What makes a small protein binder fit the Tyr205 helix and the Lys215 to Trp220 strand

The target is a serine aminopeptidase S33 domain-containing protein from Abiotrophia, and the sequence shown may be only one domain of it. The binder is a minibinder of 68 residues.

Target sequence: MIMPLSKGAYYLEAPGARLGIILCHAYTGSTADVRPQAGLLNRQGYGVLCPLFTGHGTTDIQDILDAGPEIWWRDLEEALAFMKERYDKVLVFGLSMGGVMAMRALCEADSQLVGGGVFNSPVISRDGLQLENRFMSFARYLAEKRGDLPDYLQTEEAVRTAHRQQVADIQAFARGFEDQLASIELPVYIVQSAQDELVDPEAVYDLLEALESAKISFHWCEDNTHVITTNRNRSDFEASLLQFIQVFDD

Starting binder sequence: EGRPQNASVELHRELTEEQLKRLEELIEKTNKGEITVREIRKEARDIGIGHVEMSEKEDTVKFIAEPR

This is the structural model for those sequences.
């Protein structure tokens, strides 16, 4: 009842609306990952909250490395509490690692959480994730922006090692709730980009099989890449997401 | 790995004659319970239908060809 808006979150209020929506950003991303969908959905009359996961949105890669999936789960729990105080029904979605957090939330017995979904999310990842090159490029980019690239480069192998452990921690977090997926009876939206360069697109079928009891809306997007939420050609994805959400308009 | 017993279709764009024939065959296998959900989803995407809705409670699959 007194949940404040978390630091750095992006919230679009919808006074009088009954449905609130949470959109979770990707690992190493920010609320910018999902702001196009937040604006779209808010214009349709929904309250929309994009939490900023601890350590994200700063200029120092160590801030992400000092956090982890348990902290990010706590961040989402706070976002859920915030939205449940303000809307009768809540939906939760996430991109990539944000979808791992969203799916974890859907495992909870919560009458206000009525459904949700994931976009290109490694909830089940058989062959691992191909994140390291992207992460290390991002870490270097941040160091350049701070003007401390020479100092950063002396720590780069420690950063790589910490990143590898953090990816393992994310995967272990997902494995920790995998056996609960069969108990989800809610409507679940799943989109997978065929051209996903970071997550093996074929792994989505393992997730679909694990959701034995859910009411699944599955969308295979032939021409899209990993960060589908900001792809130039995202309109088919956005239309399908809105159609799924509109089912809850009663 | 369920085997649905009911299929339905919602077409919002034209499909080729080949796509329609393959979809009809997929629907028939689905209605007979001869094909798993995993196989159904993969075959639908190979036909060019990327949107599949599944209700385990009703053993129902809905194939949706969205507008382009």
């Amino acid at each position: 009842m007194i949940m404040p808006l978390s630091k750095g979150a992006y919230y679009l209020e919808a006074p009088g609306a009954r449905l609130g929506i949470i959109l979770c950003h990707a690992y190493t991303g920010s609320t910018a990952d999902v702001r196009p969908q937040a604006g779209l959905l808010n214009r349709q009359g929904y309250g929309v909250l994009c939490p900023l996961f601890t350590g994200h949105g700063t200029t120092d890669i160590q801030d992400i490395l000092d956090a982890g999936p348990e902290i990010w789960w706590r961040d989402l729990e706070e976002a859920l509490a915030f939205m449940k105080e303000r809307y009768d029904k809540v939906l939760v979605f996430g991109l990539s690692m944000g979808g791992v957090m969203a799916m974890r939330a859907l495992c909870e017995a919560d009458s206000q959480l009525v459904g949700g979904g994931v976009f290109n999310s490694p909830v089940i990842s058989r062959d691992g994730l191909q994140l390291e090159n992207r992460f290390m490029s991002f870490a270097r980019y941040l160091a350049e922006k701070r003007g401390d690239l020479p100092d950063y480069l002396q720590t780069e192998e420690a950063v790589r090692t910490a990143h590898r452990q953090q990816v393992a921690d994310i995967q272990a977090f997902a494995r920790g709730f995998e056996d609960q997926l069969a108990s989800i009876e809610l409507p679940v939206y799943i989109v997978q980009s065929a051209q996903d360069e970071l997550v093996d697109p074929e792994a989505v079928y393992d997730l679909l099989e694990a959701l034995e009891s859910a009411k699944i809306s599955f969308h295979w997007c032939e021409d899209n890449t990993h960060v589908i939420t900001t792809n130039r050609n995202r309109s088919d994805f956005e239309a399908s997401l809105l159609q799924f959400i509109q089912v809850f308009d009663d | 790995e369920g085997r649905p017993q009911n299929a339905s279709v919602e077409l919002h764009r034209e499909l080729t004659e080949e796509q329609l024939k393959r979809l009809e065959e997929l629907i028939e296998k689905t209605n007979k319970g001869e094909i798993t959900v995993r196989e159904i989803r993969k075959e639908a995407r190979d036909i060019g239908i990327g949107h599949v809705e599944m209700s385990e409670k009703e053993d129902t699959v809905k194939f949706i060809a969205e507008p382009r």

The site on the target has three parts. One is a helical surface with Glu202, Tyr205, Asp206, Leu208 and Glu209, rich in negative charge but with greasy and aromatic patches. Beside it runs a strand, Lys215 to Trp220. Around these lie loop residues such as Arg126, Glu185 and Glu212. The starting binder lays its helix 2 (Arg38, Arg41, Lys42, Arg45) against the target's helical surface, and its Gly50, Val52 and Met54 form backbone hydrogen bonds with target Trp220, Phe218 and Ile216.

Every structure and every outcome here is a computed estimate, and only experiments could confirm the binding effects. Each variant is compared with the parent, the best-ranked design so far. Substitutions are carried forward only when a variant replaces the parent.

Problem: The first parent is the starting binder. Arg38Lys/Val52Ala/Glu53Val changes one residue on helix 2 and two on strand 2. Does trimming these side chains help or hurt?

Solution: The variant scores below the parent, which stays. In the parent, Arg38 forms salt bridges with target Asp206 and Glu209 and packs against Tyr205, though it also lies near the like-charged Arg126. Val52 bonds to Phe218 through its backbone, and Glu53 packs on Ser217. The variant's predicted binding position is too uncertain to read new contacts from. Lysine keeps the charge of arginine but spreads it over fewer atoms, which may weaken the hold on the acidic helix; the three substitutions cannot be separated.

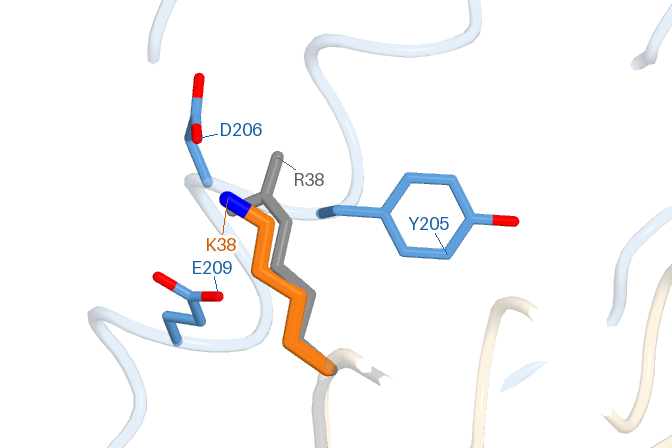
Arg38Lys laid onto the parent's pose, with the old side chain gray, the new one orange and target residues Tyr205, Asp206 and Glu209 blue. Here and below, any dashes link polar atoms that lie close in one sampled model; the text goes by what most predictions agree on, which may be fewer bonds.

Problem: Arg41Lys is a single substitution in the middle of helix 2, and it keeps the positive charge. Is charge enough here?

Solution: It ranks worse than the parent, so Arg41 remains. Arg41 packs against target Tyr205, Leu208 and Phe218, with no salt bridge. With lysine, no reliable placement emerges. Since the charge is unchanged, the likelier reason is shape: the slimmer end of lysine probably covers this greasy, aromatic patch less well.

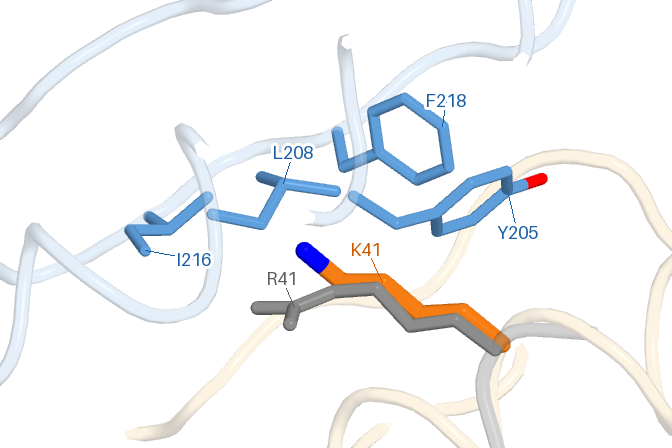
Arg41Lys laid onto the parent's pose, near target residues Tyr205, Leu208, Ile216 and Phe218.

Problem: Asn31Glu puts a negative charge on helix 1, away from the target. Can it matter?

Solution: This variant scores far above the parent and replaces it, so Glu31 is carried forward. Neither Asn31 nor Glu31 has a lasting contact with the target, and the only listed change at the interface is a loss, the hydrogen bond from His51 to Ser217. The contacts therefore do not explain the gain. An effect within the binder itself is possible but not shown.

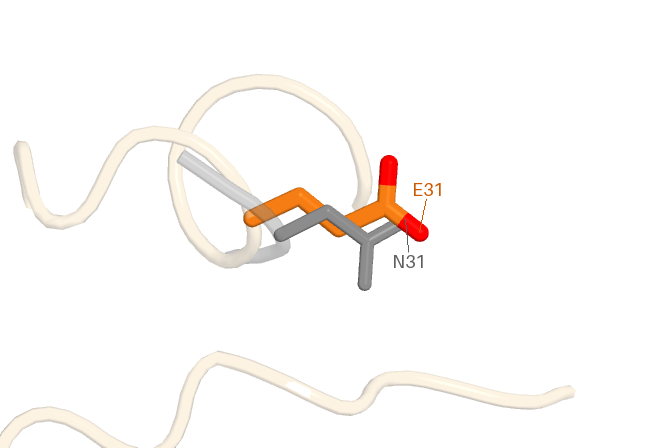
Asn31Glu on helix 1, with no target residue close enough to be drawn.

Problem: Lys29Arg, also on helix 1, swaps one positive side chain for another. How much can so mild a substitution do?

Solution: The predicted effect is large and unfavorable: the variant falls far below the parent. Residue 29 does not settle against the target in either form, so nothing at the interface accounts for the drop. Lys29 stays, for reasons the contacts leave open.

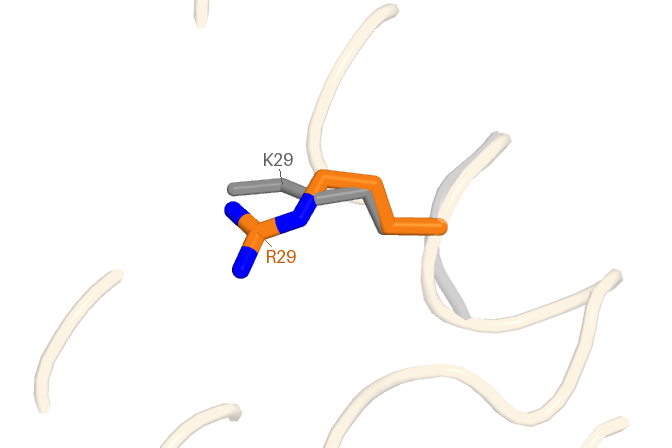
Lys29Arg on helix 1, with no target residue close enough to be drawn.

Problem: Thr30Ile/Gly50Leu/Met54Ile adds greasy or branched side chains on helix 1, in the loop before strand 2, and on strand 2. Does more greasy surface pay off?

Solution: The parent is far ahead of this one and is kept. Gly50 and Met54 hold backbone hydrogen bonds with target Trp220 and Ile216, while Thr30 has no steady contact. The variant has no dependable pose, so the fate of those bonds is unknown. Bulk at position 50, where the parent has no side chain at all, may crowd the strand pairing, but the substitutions were made together.

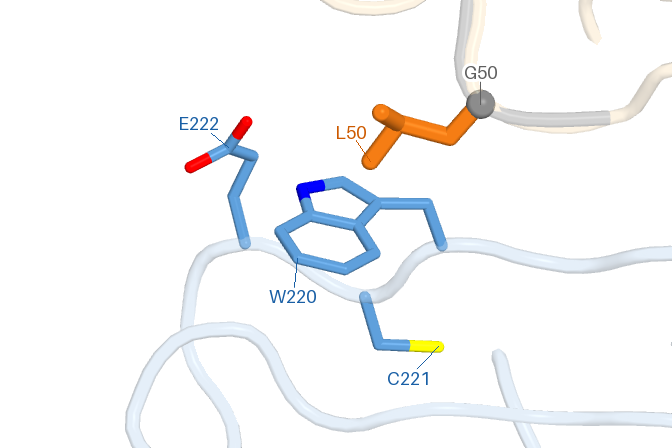
Gly50Leu laid onto the parent's pose, near target residues Trp220, Cys221 and Glu222.

Problem: Val37Met/Arg41Glu/Glu53Asp alters two helix 2 positions and one on strand 2. Arg41 has its charge reversed, and Glu53 is shortened. What follows?

Solution: Far below the parent is where this variant lands. In the parent, Val37 only grazes target Glu209, Arg41 packs on Leu208 and Phe218, and Glu53 both packs on Ser217 and hydrogen-bonds to it. None of the replacements can be placed with confidence. A negative charge at 41, facing an acidic helix, is a plausible burden, though not one that can be isolated here.

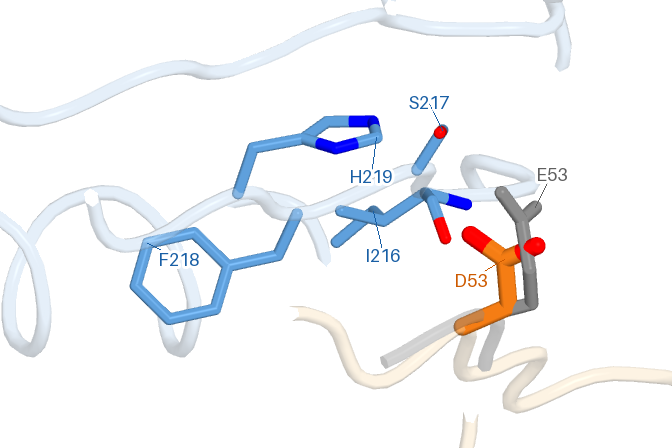
Glu53Asp laid onto the parent's pose, near target residues Ile216, Ser217, Phe218 and His219.

Problem: His12Lys/Glu56Val/Asp59Lys touches a loop, the turn after strand 2, and strand 3. Together the substitutions make the binder more positive. Does the target welcome that?

Solution: It ranks above the parent and takes its place, so Lys12, Val56 and Lys59 join Glu31. Lys12 comes lightly near target Gln243, Val56 stays at the edge of Glu212 just as Glu56 did, and residue 59 has no lasting contact before or after. Removing a negative charge beside Glu212 may ease repulsion, but the gain belongs to the set.

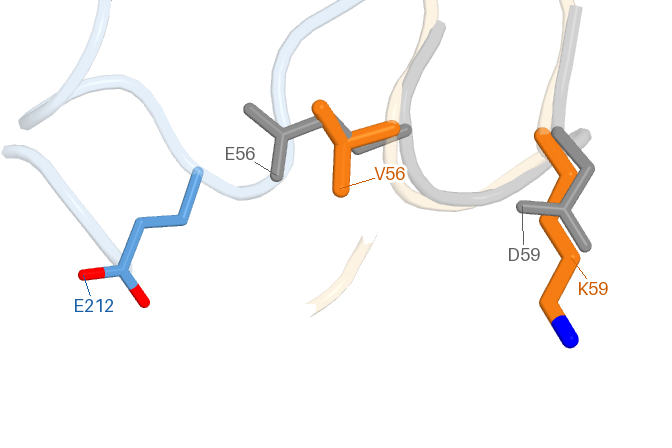
Glu56Val and Asp59Lys, with target residue Glu212.

Problem: Arg45Tyr/Ser55Trp/Glu58Gly places two large aromatic side chains, on helix 2 and strand 2, and removes a side chain from the following loop. Do the aromatics find a home?

Solution: No; the variant scores far below the parent. Arg45 forms a salt bridge with target Glu202, hydrogen-bonds to Tyr205 and packs on Trp220. Ser55 lies lightly against Ala214 and Lys215, and Glu58 is near Lys215. The new side chains have no trustworthy placement. Tryptophan is much larger than serine and may not fit where Ser55 merely skims the target, though any of the three could be responsible.

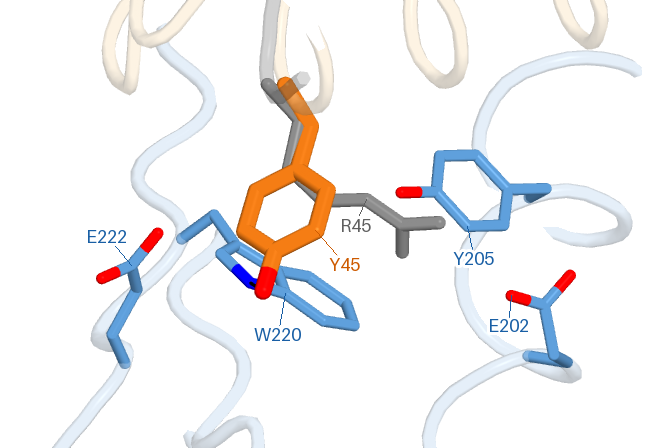
Arg45Tyr, with target residues Glu202, Tyr205, Trp220 and Glu222.

Problem: Arg38Lys/Arg45Lys/Glu58Arg keeps both helix 2 charges and reverses the one at 58. Is lysine an adequate stand-in?

Solution: The parent wins by a wide margin. Lys38 keeps its salt bridge with target Asp206 but loses the one with Glu209. Lys45 keeps Glu202 and Trp220 but gives up the hydrogen bond to Tyr205. Elsewhere, Met54, Val56 and Lys57 gain contacts, while Glu53 loses its hydrogen bond to Ser217. Arg58 now sits near the like-charged Lys215, and that repulsion may contribute alongside the thinner helix contacts.

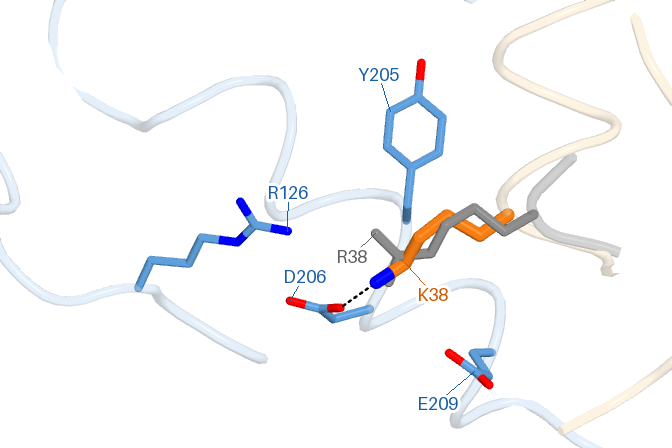
Arg38Lys, with target residues Arg126, Tyr205, Asp206 and Glu209.

Problem: Arg41Glu/Gly50His/Glu58Lys reverses two charges and gives Gly50 a ring. Should such a drastic set fail?

Solution: It comes out level with the parent, which is kept. Glu41 loses Leu208 but still packs on target Tyr205 and Phe218 and gains a hydrogen bond to Tyr205. His50 keeps the backbone bond with Trp220 and packs on it as well. Lys58 leaves Lys215 alone. Arg38 trades Glu209 for Glu202, while Arg45 loses Glu202. Gains and losses appear to offset each other.

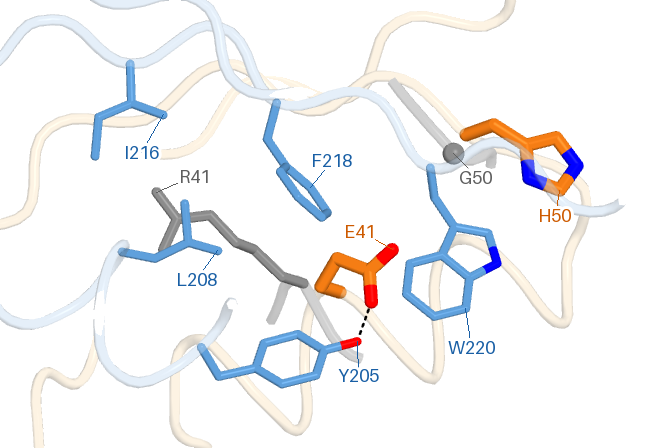
Arg41Glu and Gly50His, with target residues Tyr205, Leu208, Ile216, Phe218 and Trp220.

Problem: Arg38Lys/Glu53Asp/Glu58Asn combines a helix 2 swap with a shorter acid on strand 2 and a neutral residue in the loop. Which contacts survive?

Solution: The variant drops far below the parent. Asp53 still packs on and hydrogen-bonds to target Ser217, so that contact is intact. Lys38, however, only brushes Tyr205 and has lost its salt bridges with Asp206 and Glu209, and Asn58 no longer reaches Lys215. Lost charge pairing is a reasonable suspect, shared between positions 38 and 58.

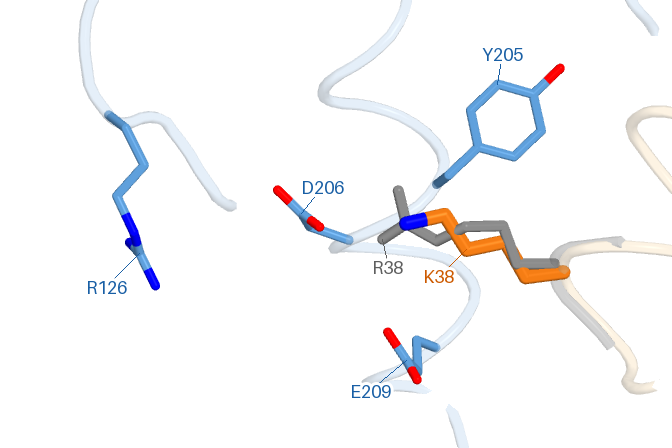
Arg38Lys, with target residues Arg126, Tyr205, Asp206 and Glu209.

Problem: Lys12Leu/Gly50Phe/Val52Leu enlarges two residues at the strand pairing and makes residue 12 greasy. Does extra packing pay?

Solution: Despite new contacts, this one ranks far below the parent. Phe50 keeps its backbone bond with target Trp220 and packs on Trp220 and Glu222, and Leu52 keeps its backbone bond with Phe218. Leu12 loses the light touch on Gln243, and Arg41 no longer packs on Phe218. These modest losses hardly account for so large a fall; the larger side chains may disturb the fit nearby.

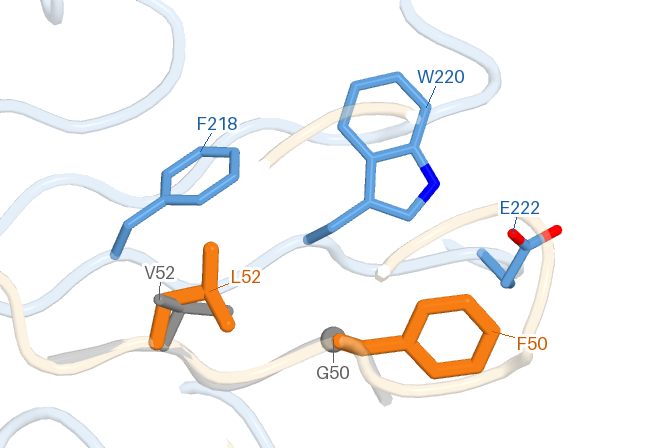
Gly50Phe and Val52Leu, with target residues Phe218, Trp220 and Glu222.

Problem: Gly50Ile/His51Phe/Ser55Phe brings three bulky, greasy side chains to the strand 2 region. Can the strand carry them?

Solution: The prediction says not: the variant is far worse than the parent. Gly50 supplies the backbone bond with target Trp220, His51 packs on His219, and Ser55 skims Ala214 and Lys215. No reliable pose remains with the replacements. Crowding along the strand is a fair inference, but the result does not say which residue causes it.

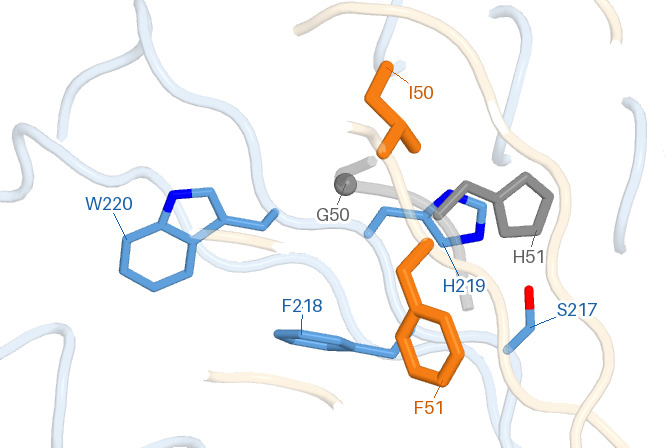
His51Phe and Gly50Ile laid onto the parent's pose, near target residues Ser217, Phe218, His219 and Trp220.

Problem: Ile27Val/Arg41Tyr/Lys42Gln trims helix 1 and removes two positive charges from helix 2, one in exchange for an aromatic ring. What does the acidic helix make of it?

Solution: The new variant scores above the parent and replaces it, carrying Val27, Tyr41 and Gln42 forward. Tyr41 packs on the same target residues as Arg41 did: Tyr205, Leu208 and Phe218. Gln42 still packs on Tyr205 but gives up the salt bridge with Glu202, which Arg45 continues to hold. Residue 27 has no steady contact. An aromatic ring suits a greasy, aromatic patch, which may help, though the credit is shared.

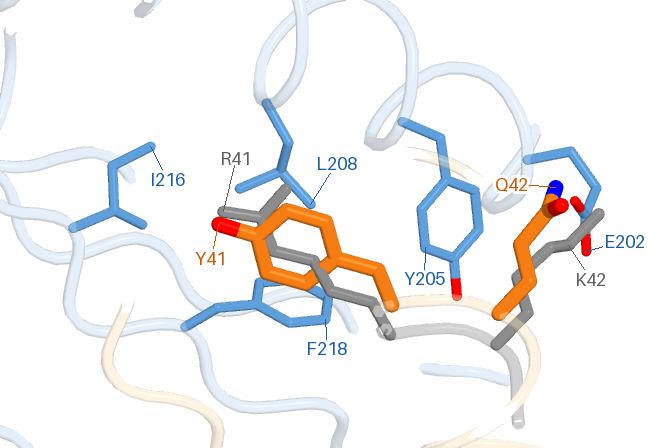
Arg41Tyr and Lys42Gln, with target residues Glu202, Tyr205, Leu208, Ile216 and Phe218.

Problem: Arg38Ser/Arg45Val/Glu53Asp strips both remaining arginines from the helix 2 face. Can the interface do without their charges?

Solution: In the prediction it roughly can: the variant and the parent are about equal, and the parent stays. Ser38 only skims target Tyr205 and Glu209, so its salt bridges are gone. Val45 loses Glu202 and Tyr205 but packs on Phe218 and Trp220. Asp53 keeps its contacts with Ser217. Greasy packing by Val45 may make up for some of the lost charge pairing.

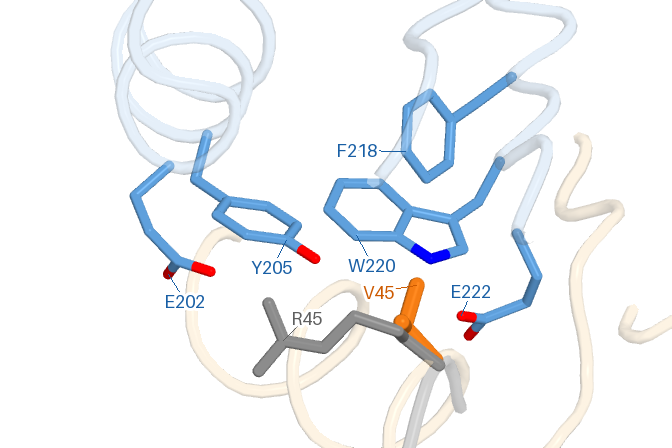
Arg45Val, with target residues Glu202, Tyr205, Phe218, Trp220 and Glu222.

Problem: Arg38Glu/Arg45Lys/Ser55Asn reverses the charge at 38 and makes milder swaps at 45 and 55. How does the target respond?

Solution: The outcome is worse than the parent, which is retained. Glu38 now lies near target Asp206 and Glu209, where like charges should repel. Lys45 keeps the salt bridge with Glu202 and its packing but loses the hydrogen bond to Tyr205. Asn55 touches the same residues as Ser55, while Glu58 loses its salt bridge with Lys215. The repulsion at 38 is the plainest candidate, not a proven cause.

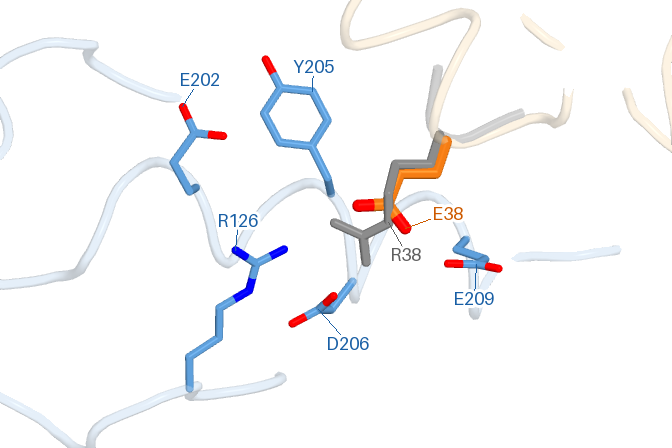
Arg38Glu, with target residues Arg126, Glu202, Tyr205, Asp206 and Glu209.

The best design overall is therefore the last parent, with His12Lys/Ile27Val/Asn31Glu/Arg41Tyr/Lys42Gln/Glu56Val/Asp59Lys relative to the start. It ranks far above the starting binder, and its interface is predicted with confidence.

Final binder sequence: EGRPQNASVELKRELTEEQLKRLEELVEKTEKGEITVREIYQEARDIGIGHVEMSVKEKTVKFIAEPR

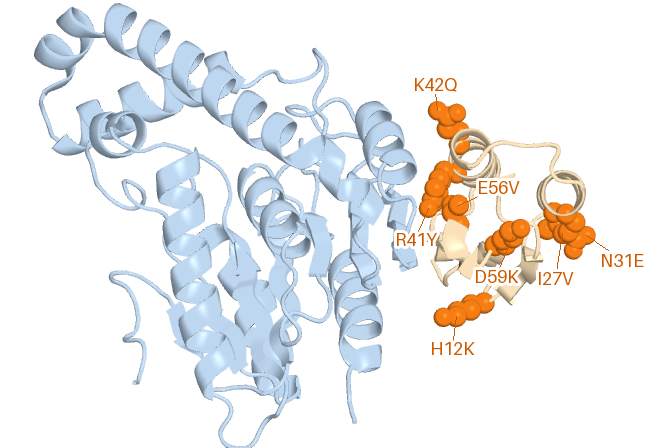
The whole final complex, with the target pale blue, the binder pale orange and the side chains that differ from the start shown as orange spheres.

What does this target want from a binder? On helix 2, the predictions favor a side chain at 41 that covers Tyr205, Leu208 and Phe218. Tyrosine does this in the best design, and lysine alone does worse than arginine. Arginine at 38 and 45 pairs with Asp206, Glu209 and Glu202, and no set with lysine at either position matches its parent. Yet serine at 38 with valine at 45 holds level, so these charges look useful rather than essential. A negative charge at 38 is best avoided.

On the strand side, the predictions favor keeping the backbone bonds of residues 50, 52 and 54 with Trp220, Phe218 and Ile216. Every set with leucine, isoleucine or phenylalanine at 50 does far worse, while one with histidine holds level. Large aromatics at 55 also appear only in sets that do far worse. An acid at 53 can hold Ser217, and glutamate at 58 can pair with Lys215, though a lysine there is tolerated in one set.

Finally, positions away from the interface deserve care. Glutamate at 31 and lysine at 29 are both strongly favored in single-substitution comparisons, and the contacts with the target do not show why.